Mutating a minibinder against a DNA alkylation repair protein

The target is a DNA alkylation repair protein, or possibly one domain of it. Its binding site spans several helices and loops, mixing lysines and arginines with tryptophans and other nonpolar side chains.

Target sequence: MAEIKRSSKAEEILSQINSNTKLGDLRKIAKDIKKDHELAMELWSSEEFPLRLLAILIMDKKLLTEDVLNKLDKDMQTHPISERNNLMDWLMANHLTKDKKKIALLESWENSPSSLQRRAFWYYQGRLRWTGKTPTDNTAYLLSALEANIAQEEPEVQWAMNFTAGWIGVYDEKNRARCIKLGEKTGLYKDEKVSKGCTPNYLPEFITIEVNKRSNL

The starting design, an 88-residue minibinder: MKLLEYFEEYLEENGYDPEEMSEQDLEFTLQVVAFQKYKKEIEERSDEFTEEEKQEALDALEDVFDENMFGDLPEIIKSYDEFEEEFF

A model of the two together, with the target as the first chain:
Amino acid sequence: MAEIKRSSKAEEILSQINSNTKLGDLRKIAKDIKKDHELAMELWSSEEFPLRLLAILIMDKKLLTEDVLNKLDKDMQTHPISERNNLMDWLMANHLTKDKKKIALLESWENSPSSLQRRAFWYYQGRLRWTGKTPTDNTAYLLSALEANIAQEEPEVQWAMNFTAGWIGVYDEKNRARCIKLGEKTGLYKDEKVSKGCTPNYLPEFITIEVNKRSNL
Amino acid sequence: MKLLEYFEEYLEENGYDPEEMSEQDLEFTLQVVAFQKYKKEIEERSDEFTEEEKQEALDALEDVFDENMFGDLPEIIKSYDEFEEEFF
């Protein structure tokens, strides 16, 4: 397999970007480039978090096939947990939630062998509730899956499952008690320390607080 | 009221201590507060919007939230102020 030599433009960009680079700087660079999938893959090959954020901004979404997404997933898995979750969320925001074919791939990831893809499935389902785009007919299925699986999942997937259970409980009055009971049974985040004023992730507290915020006069 | 002033009041009213919050926690909290503020305003003005206009505004609002995933406070505020000017 031939080694890919980076273009002089890619080397120039690599020299400008580091851990202190802000999103505004990445956006300015991306705006000048617009779309350049070959350059995106050169920047992605750096394995550096900020360069991979830039790569996502300039890549050609039409080239994001299932096989490509699985390769990107493996690449993201090499990052620390916070970075890989941020890279997937960035990919979701910029590409995966933007058309029906990619949403179908997201929806196929519930049982993926990749924890990052399972996390993306659950986060997307929670985002639908949070933003008011809830599809009819799958909430009962999701609640059953949450009850069966949340305690055994990887921490990053548990976070997304809890996010989804929380927003179901906040907006779906008939299922609220069920979501609170899920948190009581699992104890997930019960002892979490949160900054003053922040809403805890522990479902009984999260749901109670967020419902009260929406009921206040 | 401008989003920054609204955010400052929100923090005070809900017992947040901005000096004990990380920059990222402040930025994320601002994003959530802004999103909920404008979502509510769009939903409360349903007689001023067609369903198509309401959906267009909600889609644009979600785009602003996503575009600012790693934004700093000035960038976030500017983005939501521009959204407000376009839709309100």

Every structure and binding effect here comes from computation, not measurement. Each mutant is built on the best design so far, and all mutations are in the binder.

1. Phe35Met and Gly71Leu change a helix 2 ring lying against the target's Trp130 and Thr131, and a loop glycine grazing its Leu23. Together they are expected to lower affinity sharply. The binder can no longer be placed reliably, so either the lost ring or a crowded loop could be responsible.

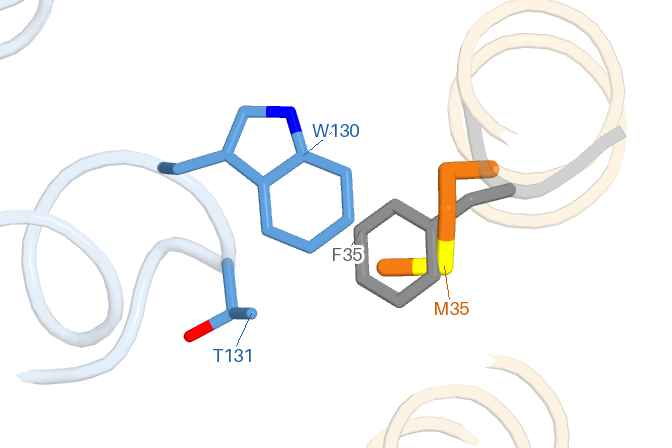
Phe35Met, with the old side chain in gray, the new one in orange, and target Trp130 and Thr131 in blue. The close-ups each come from a single predicted structure, whose polar contacts are dashed; only those that persist from model to model count as bonds in the text.

2. Asp17Ser, Glu67Trp and Phe70Tyr come next. Asp17 brushes target Lys196, the Glu67 backbone hydrogen-bonds to target Arg27, and Phe70 nestles among target Leu23, Asn86 and Trp90. Predicted affinity stands far below that of the starting design. Trp67 adds contact with Arg27, but Tyr70 gives up Leu23 and Trp90 while bonding to target Asp89, and binder Met69 also loses Trp90. The hydroxyl may draw the loop off a nonpolar patch.

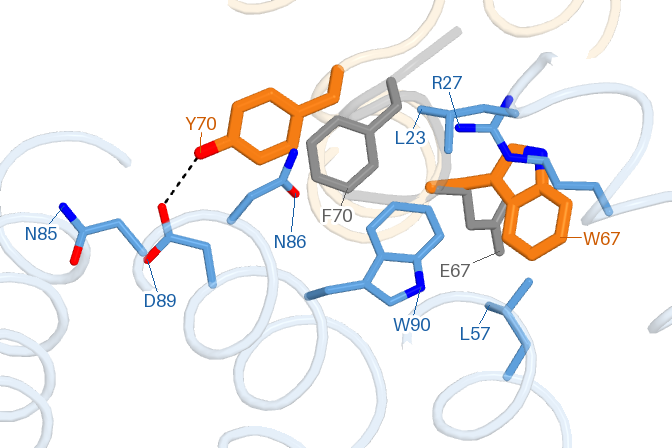
Phe70Tyr and Glu67Trp near target Leu23, Arg27, Asn86, Asp89 and Trp90.

3. Gly15Gln and Gly71Phe replace loop glycines that skim the target's Lys196 and Leu23, respectively. With them, the modelled binder appears to bind much less tightly, and no dependable arrangement emerges. Both mutants that enlarge Gly71 fare this way, suggesting that the loop needs glycine's small size or flexibility, though neither changes it alone.

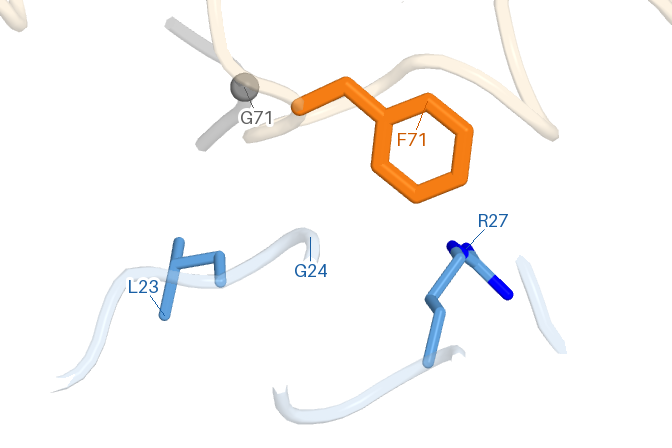
Gly71Phe beside target Leu23, Gly24 and Arg27.

4. Asn14Arg, Phe49Tyr and Phe70Leu alter a helix 1 residue faintly contacting target Gly197 and Lys213, a loop residue without lasting contact, and the ring against target Leu23, Asn86 and Trp90. Predicted engagement with the target fades. Arg14 rests against Gly197, but Leu70 makes only glancing contacts, and binder Tyr10 loses its hydrogen bond to Lys213. Leucine may be too small to replace the ring.

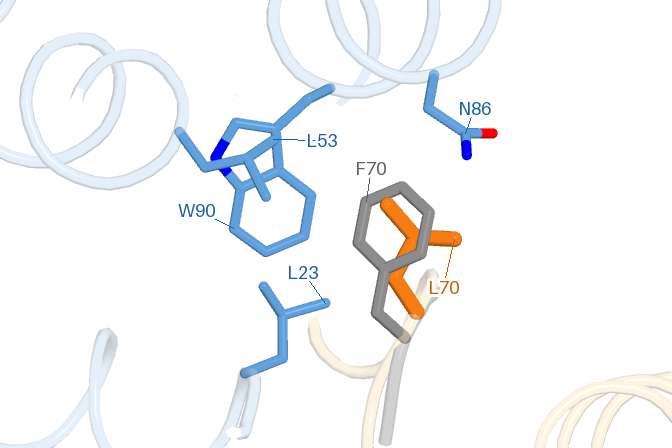
Phe70Leu among target Leu23, Leu53, Asn86 and Trp90.

5. Lys39Met, Met69Ala and Glu75Asp arrive together. Lys39 in helix 2 leans on target Thr131, Met69 covers target Asp89 and Trp90, and Glu75 in helix 4 hydrogen-bonds to the backbone of target Gly24. This mutant is predicted to bind far worse. Met39 keeps Thr131, but the shorter Ala69 and Asp75 lose their partners and the binder shifts, plausibly because that end lacks support.

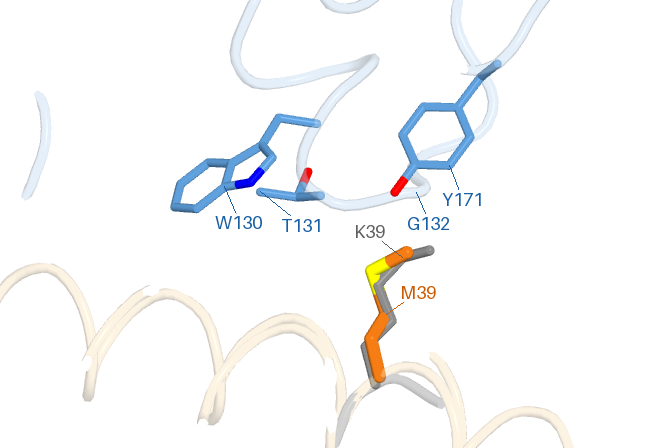
Lys39Met with target Trp130, Thr131, Gly132 and Tyr171.

6. Phe35Gln changes the ring on target Trp130 and Thr131, alongside Asp66Tyr and Asn68Arg in helix 3. Asp66 touches target Ala93 and forms a salt bridge with target Arg127, while Asn68 grazes target Leu23 and Arg27. The prediction: a much worse binder. Its position is too uncertain to read contacts from, but losing a nonpolar contact and a charge pair together is a plausible cause.

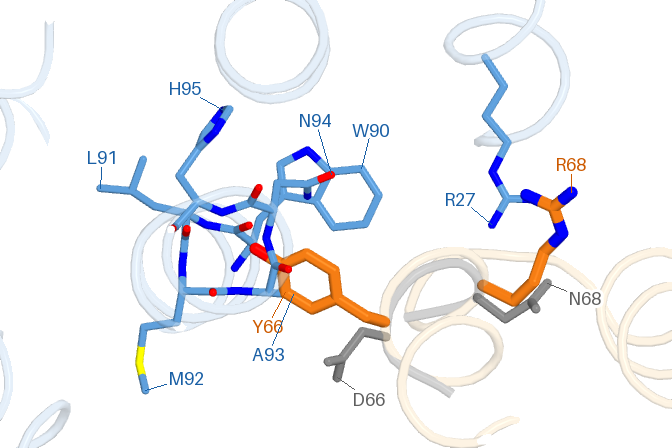
Asp66Tyr and Asn68Arg overlaid on the earlier design's pose, near target Arg27, Trp90, Ala93 and Asn94.

7. Gly15Asn and Phe70Asp swap the glycine brushing target Lys196 and the ring against target Leu23, Asn86 and Trp90. They are expected to lower affinity. Asp70 hydrogen-bonds with target Lys22 and the Leu23 backbone but leaves Asn86 and Trp90, and binder Met69 loses target Asp89. A small charged group probably suits this largely nonpolar patch poorly.

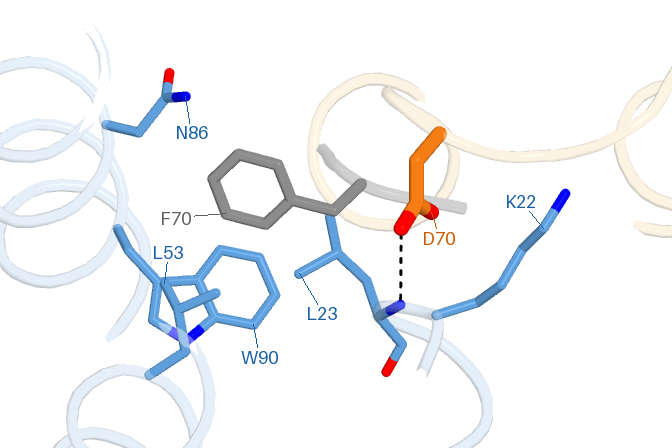
Phe70Asp among target Lys22, Leu23, Leu53, Asn86 and Trp90.

8. Tyr16Phe, Glu62Ile and Asn68Lys follow. Loop residue Tyr16 hydrogen-bonds to the backbone of target Gly197, Glu62 in helix 3 pairs with target Arg127 and Lys133, and Asn68 skims target Leu23 and Arg27. Computed affinity stands about level with that of the starting design, which is retained. Phe16 lies against target Gly197 and Cys198, and Ile62 against target Thr131 and Lys133. Binder Gln55 and Leu58 also reach Lys133, perhaps offsetting the lost polar bonds.

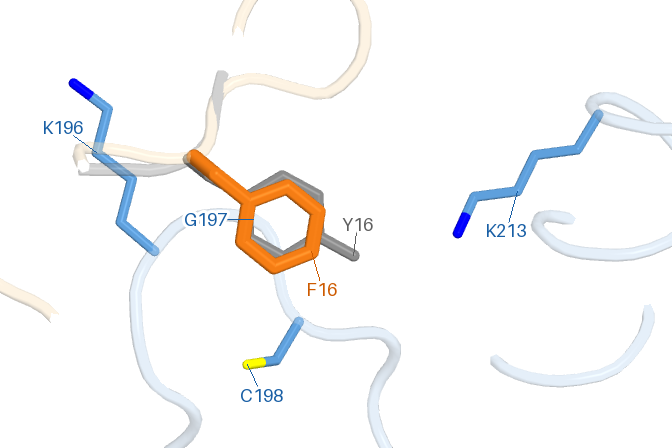
Tyr16Phe beside target Lys196, Gly197, Cys198 and Lys213.

9. Asp25Glu and Val32Asn change helix 2 residues that only just reach target Ser195 and Trp130, respectively, and Glu67Gln changes one whose backbone bonds to target Arg27. With these, the modelled binder appears to bind more tightly, and all three carry forward. Glu25 hydrogen-bonds to Ser195, Gln67 adds a hydrogen bond to target Asn94, and Asn32 stays marginal. Glutamate's longer reach or glutamine's ability to donate a hydrogen bond could explain the gain.

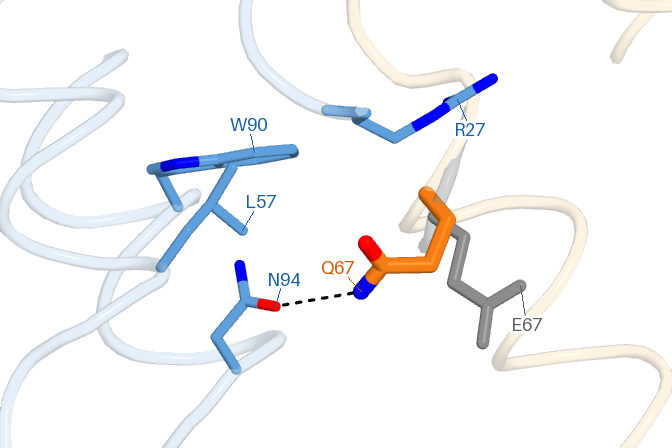
Glu67Gln with target Arg27, Leu57, Trp90 and Asn94.

10. Glu25Ser, Phe35Leu and Lys39Arg all fall in helix 2, where Glu25 bonds to target Ser195 and the other two contact target Trp130 and Thr131. Predicted engagement remains roughly steady, and the mutations are not kept. Ser25 lets go, Leu35 holds only Trp130, and binder Gln67 loses target Asn94. Arg39, however, hydrogen-bonds to the target backbone at Arg129 and Trp130 and lies along its Thr131, Gly132 and Tyr171, which may balance the losses.

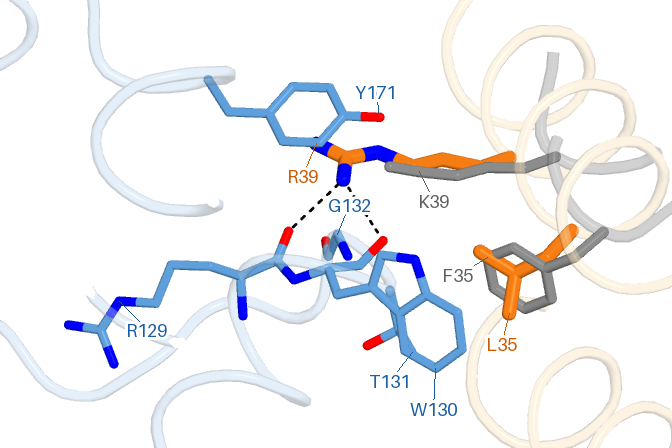
Lys39Arg and Phe35Leu near target Arg129, Trp130, Thr131, Gly132 and Tyr171.

11. Tyr10Glu, Tyr16Glu and Phe35Gln replace aromatic rings. Tyr10 grazes target Lys213, Tyr16 bonds to target Gly197, and Phe35 sits against target Trp130 and Thr131. This mutant is computed to bind far worse, with no trustworthy placement on the target. Flexible polar side chains probably cannot supply the broad nonpolar surfaces of the rings.

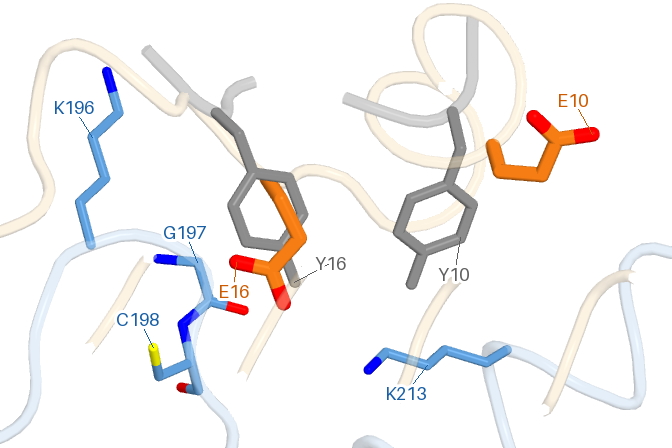
Tyr16Glu and Tyr10Glu overlaid on the earlier design's pose, near target Lys196, Gly197, Cys198 and Lys213.

12. Asn14Phe in helix 1 and Asp81Glu in helix 4 change residues with no persistent target contact in the best design so far. The prediction: a better binder, and both mutations stay. Phe14 settles against target Lys213 and Leu217, and binder Lys40 gains a hydrogen bond to the Leu217 backbone. Glu81 still lacks a partner, so the ring meeting those side chains' nonpolar carbons is the likelier cause, though it is not tested alone.

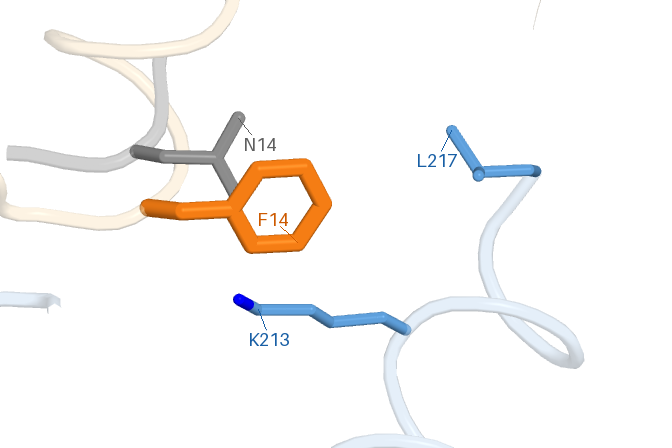
Asn14Phe beside target Lys213 and Leu217.

13. Phe14Arg, Glu25Gln and Gln67Ala alter the ring on target Lys213 and Leu217, the partner of target Ser195, and a side chain now bonding to target Arg27 and Asn94. They are expected to lower affinity greatly. Arg14 puts a positive charge close to Lys213, Gln25 scarcely reaches Ser195, and Ala67 keeps only its backbone bond. Repulsion and lost hydrogen bonds may add up.

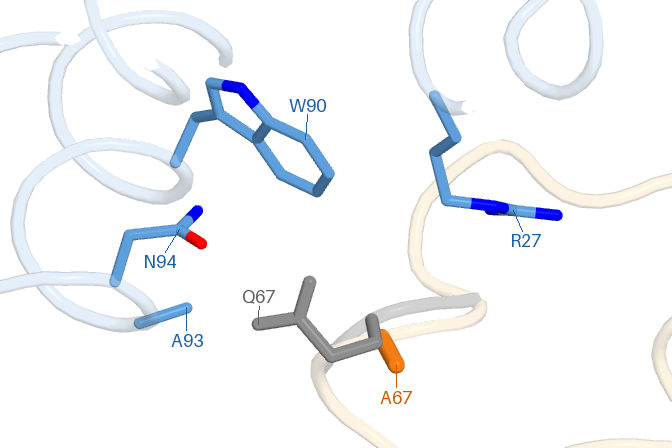
Gln67Ala with target Arg27, Trp90, Ala93 and Asn94.

14. Phe14Tyr adds a hydroxyl to the ring on target Lys213 and Leu217, and Asp66Glu lengthens the acid contacting target Ala93 and Arg127. Predicted affinity stands below that of the best design so far. Glu66 keeps its partners and adds a salt bridge to target Lys98, but Tyr14 loses Leu217, and binder Tyr16 loses a hydrogen bond to Lys213. The more polar ring may fit less well, although Glu66 could also contribute.

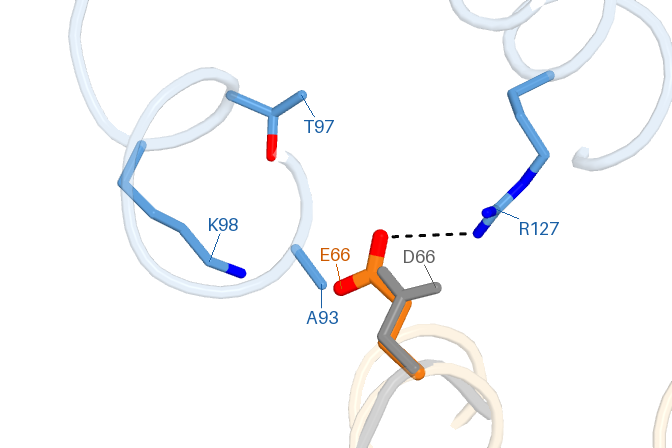
Asp66Glu near target Ala93, Thr97, Lys98 and Arg127.

15. Phe14Val and Phe35Ser put smaller side chains where one ring meets target Lys213 and Leu217 and the other meets target Trp130 and Thr131. With them, the modelled binder appears to bind far less tightly. Neither new residue holds a contact, and binder Tyr16 loses its bond to target Gly197. Both replacements are probably too short to bridge the gap.

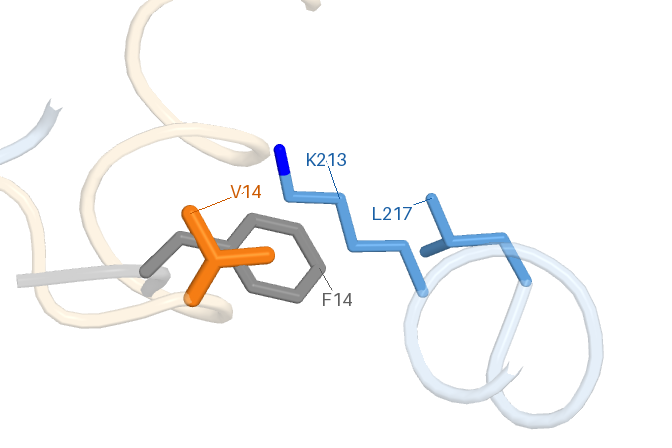
Phe14Val beside target Lys213 and Leu217.

16. Glu13Lys in helix 1, Ser22Thr in a loop and Glu86Lys in helix 4 all change residues without a stable target contact. Predicted engagement intensifies, and all three are kept. Lys13 lies against target Asn216 and hydrogen-bonds to its backbone, while Thr22 and Lys86 gain no partners and binder Lys40 loses its bond to target Leu217. Lysine's long, hydrogen-donating side chain offers a plausible explanation, but its effect is not isolated.

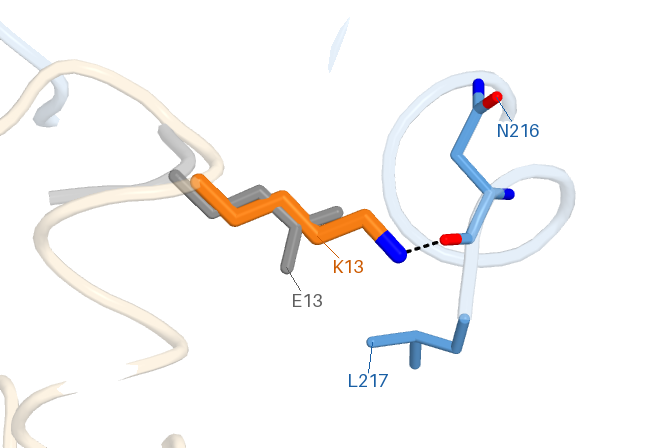
Glu13Lys beside target Asn216 and Leu217.

Mutant 16 is the best design overall and is predicted to bind far better than the start. It carries Glu13Lys, Asn14Phe, Ser22Thr, Asp25Glu, Val32Asn, Glu67Gln, Asp81Glu and Glu86Lys.

Final sequence: MKLLEYFEEYLEKFGYDPEEMTEQELEFTLQNVAFQKYKKEIEERSDEFTEEEKQEALDALEDVFDQNMFGDLPEIIKSYEEFEEKFF

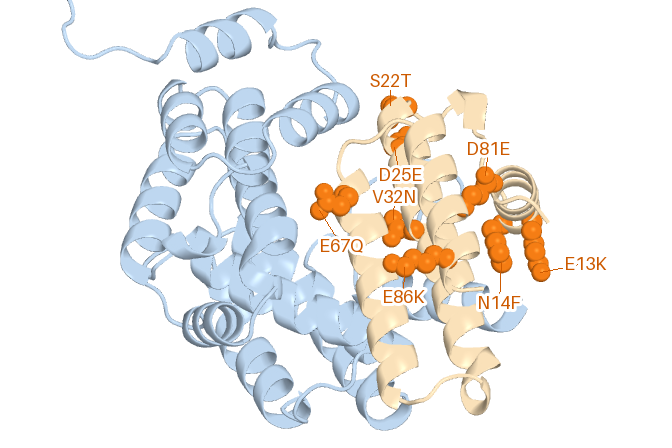
The whole final complex, with the target in pale blue, the binder in pale orange, and side chains that differ from the start as orange spheres.

The predictions favor a binder with large nonpolar side chains spread across the site: Phe14 against target Lys213 and Leu217, Phe35 against target Trp130 and Thr131, and Met69 and Phe70 around target Trp90. Leucine at binder position 35 is tolerated in a mutant that also has Arg39. Position 16 accepts either tyrosine or phenylalanine beside target Gly197.

Around these, the favored design uses Lys13, Glu25 and Gln67 to hydrogen-bond with target Asn216, Ser195 and Asn94, and Gln36 with target Tyr171 and Arg214. Binder acids at 59, 62, 63 and 66 face the target's Lys98, Arg127 and Lys133, though Glu62 appears replaceable.

Because mutations always come in groups, the cautions are inferences. The predictions favor avoiding small or polar residues at binder positions 14 and 35, shortening Met69, replacing Phe70 even with tyrosine or leucine, and adding bulk at Gly71.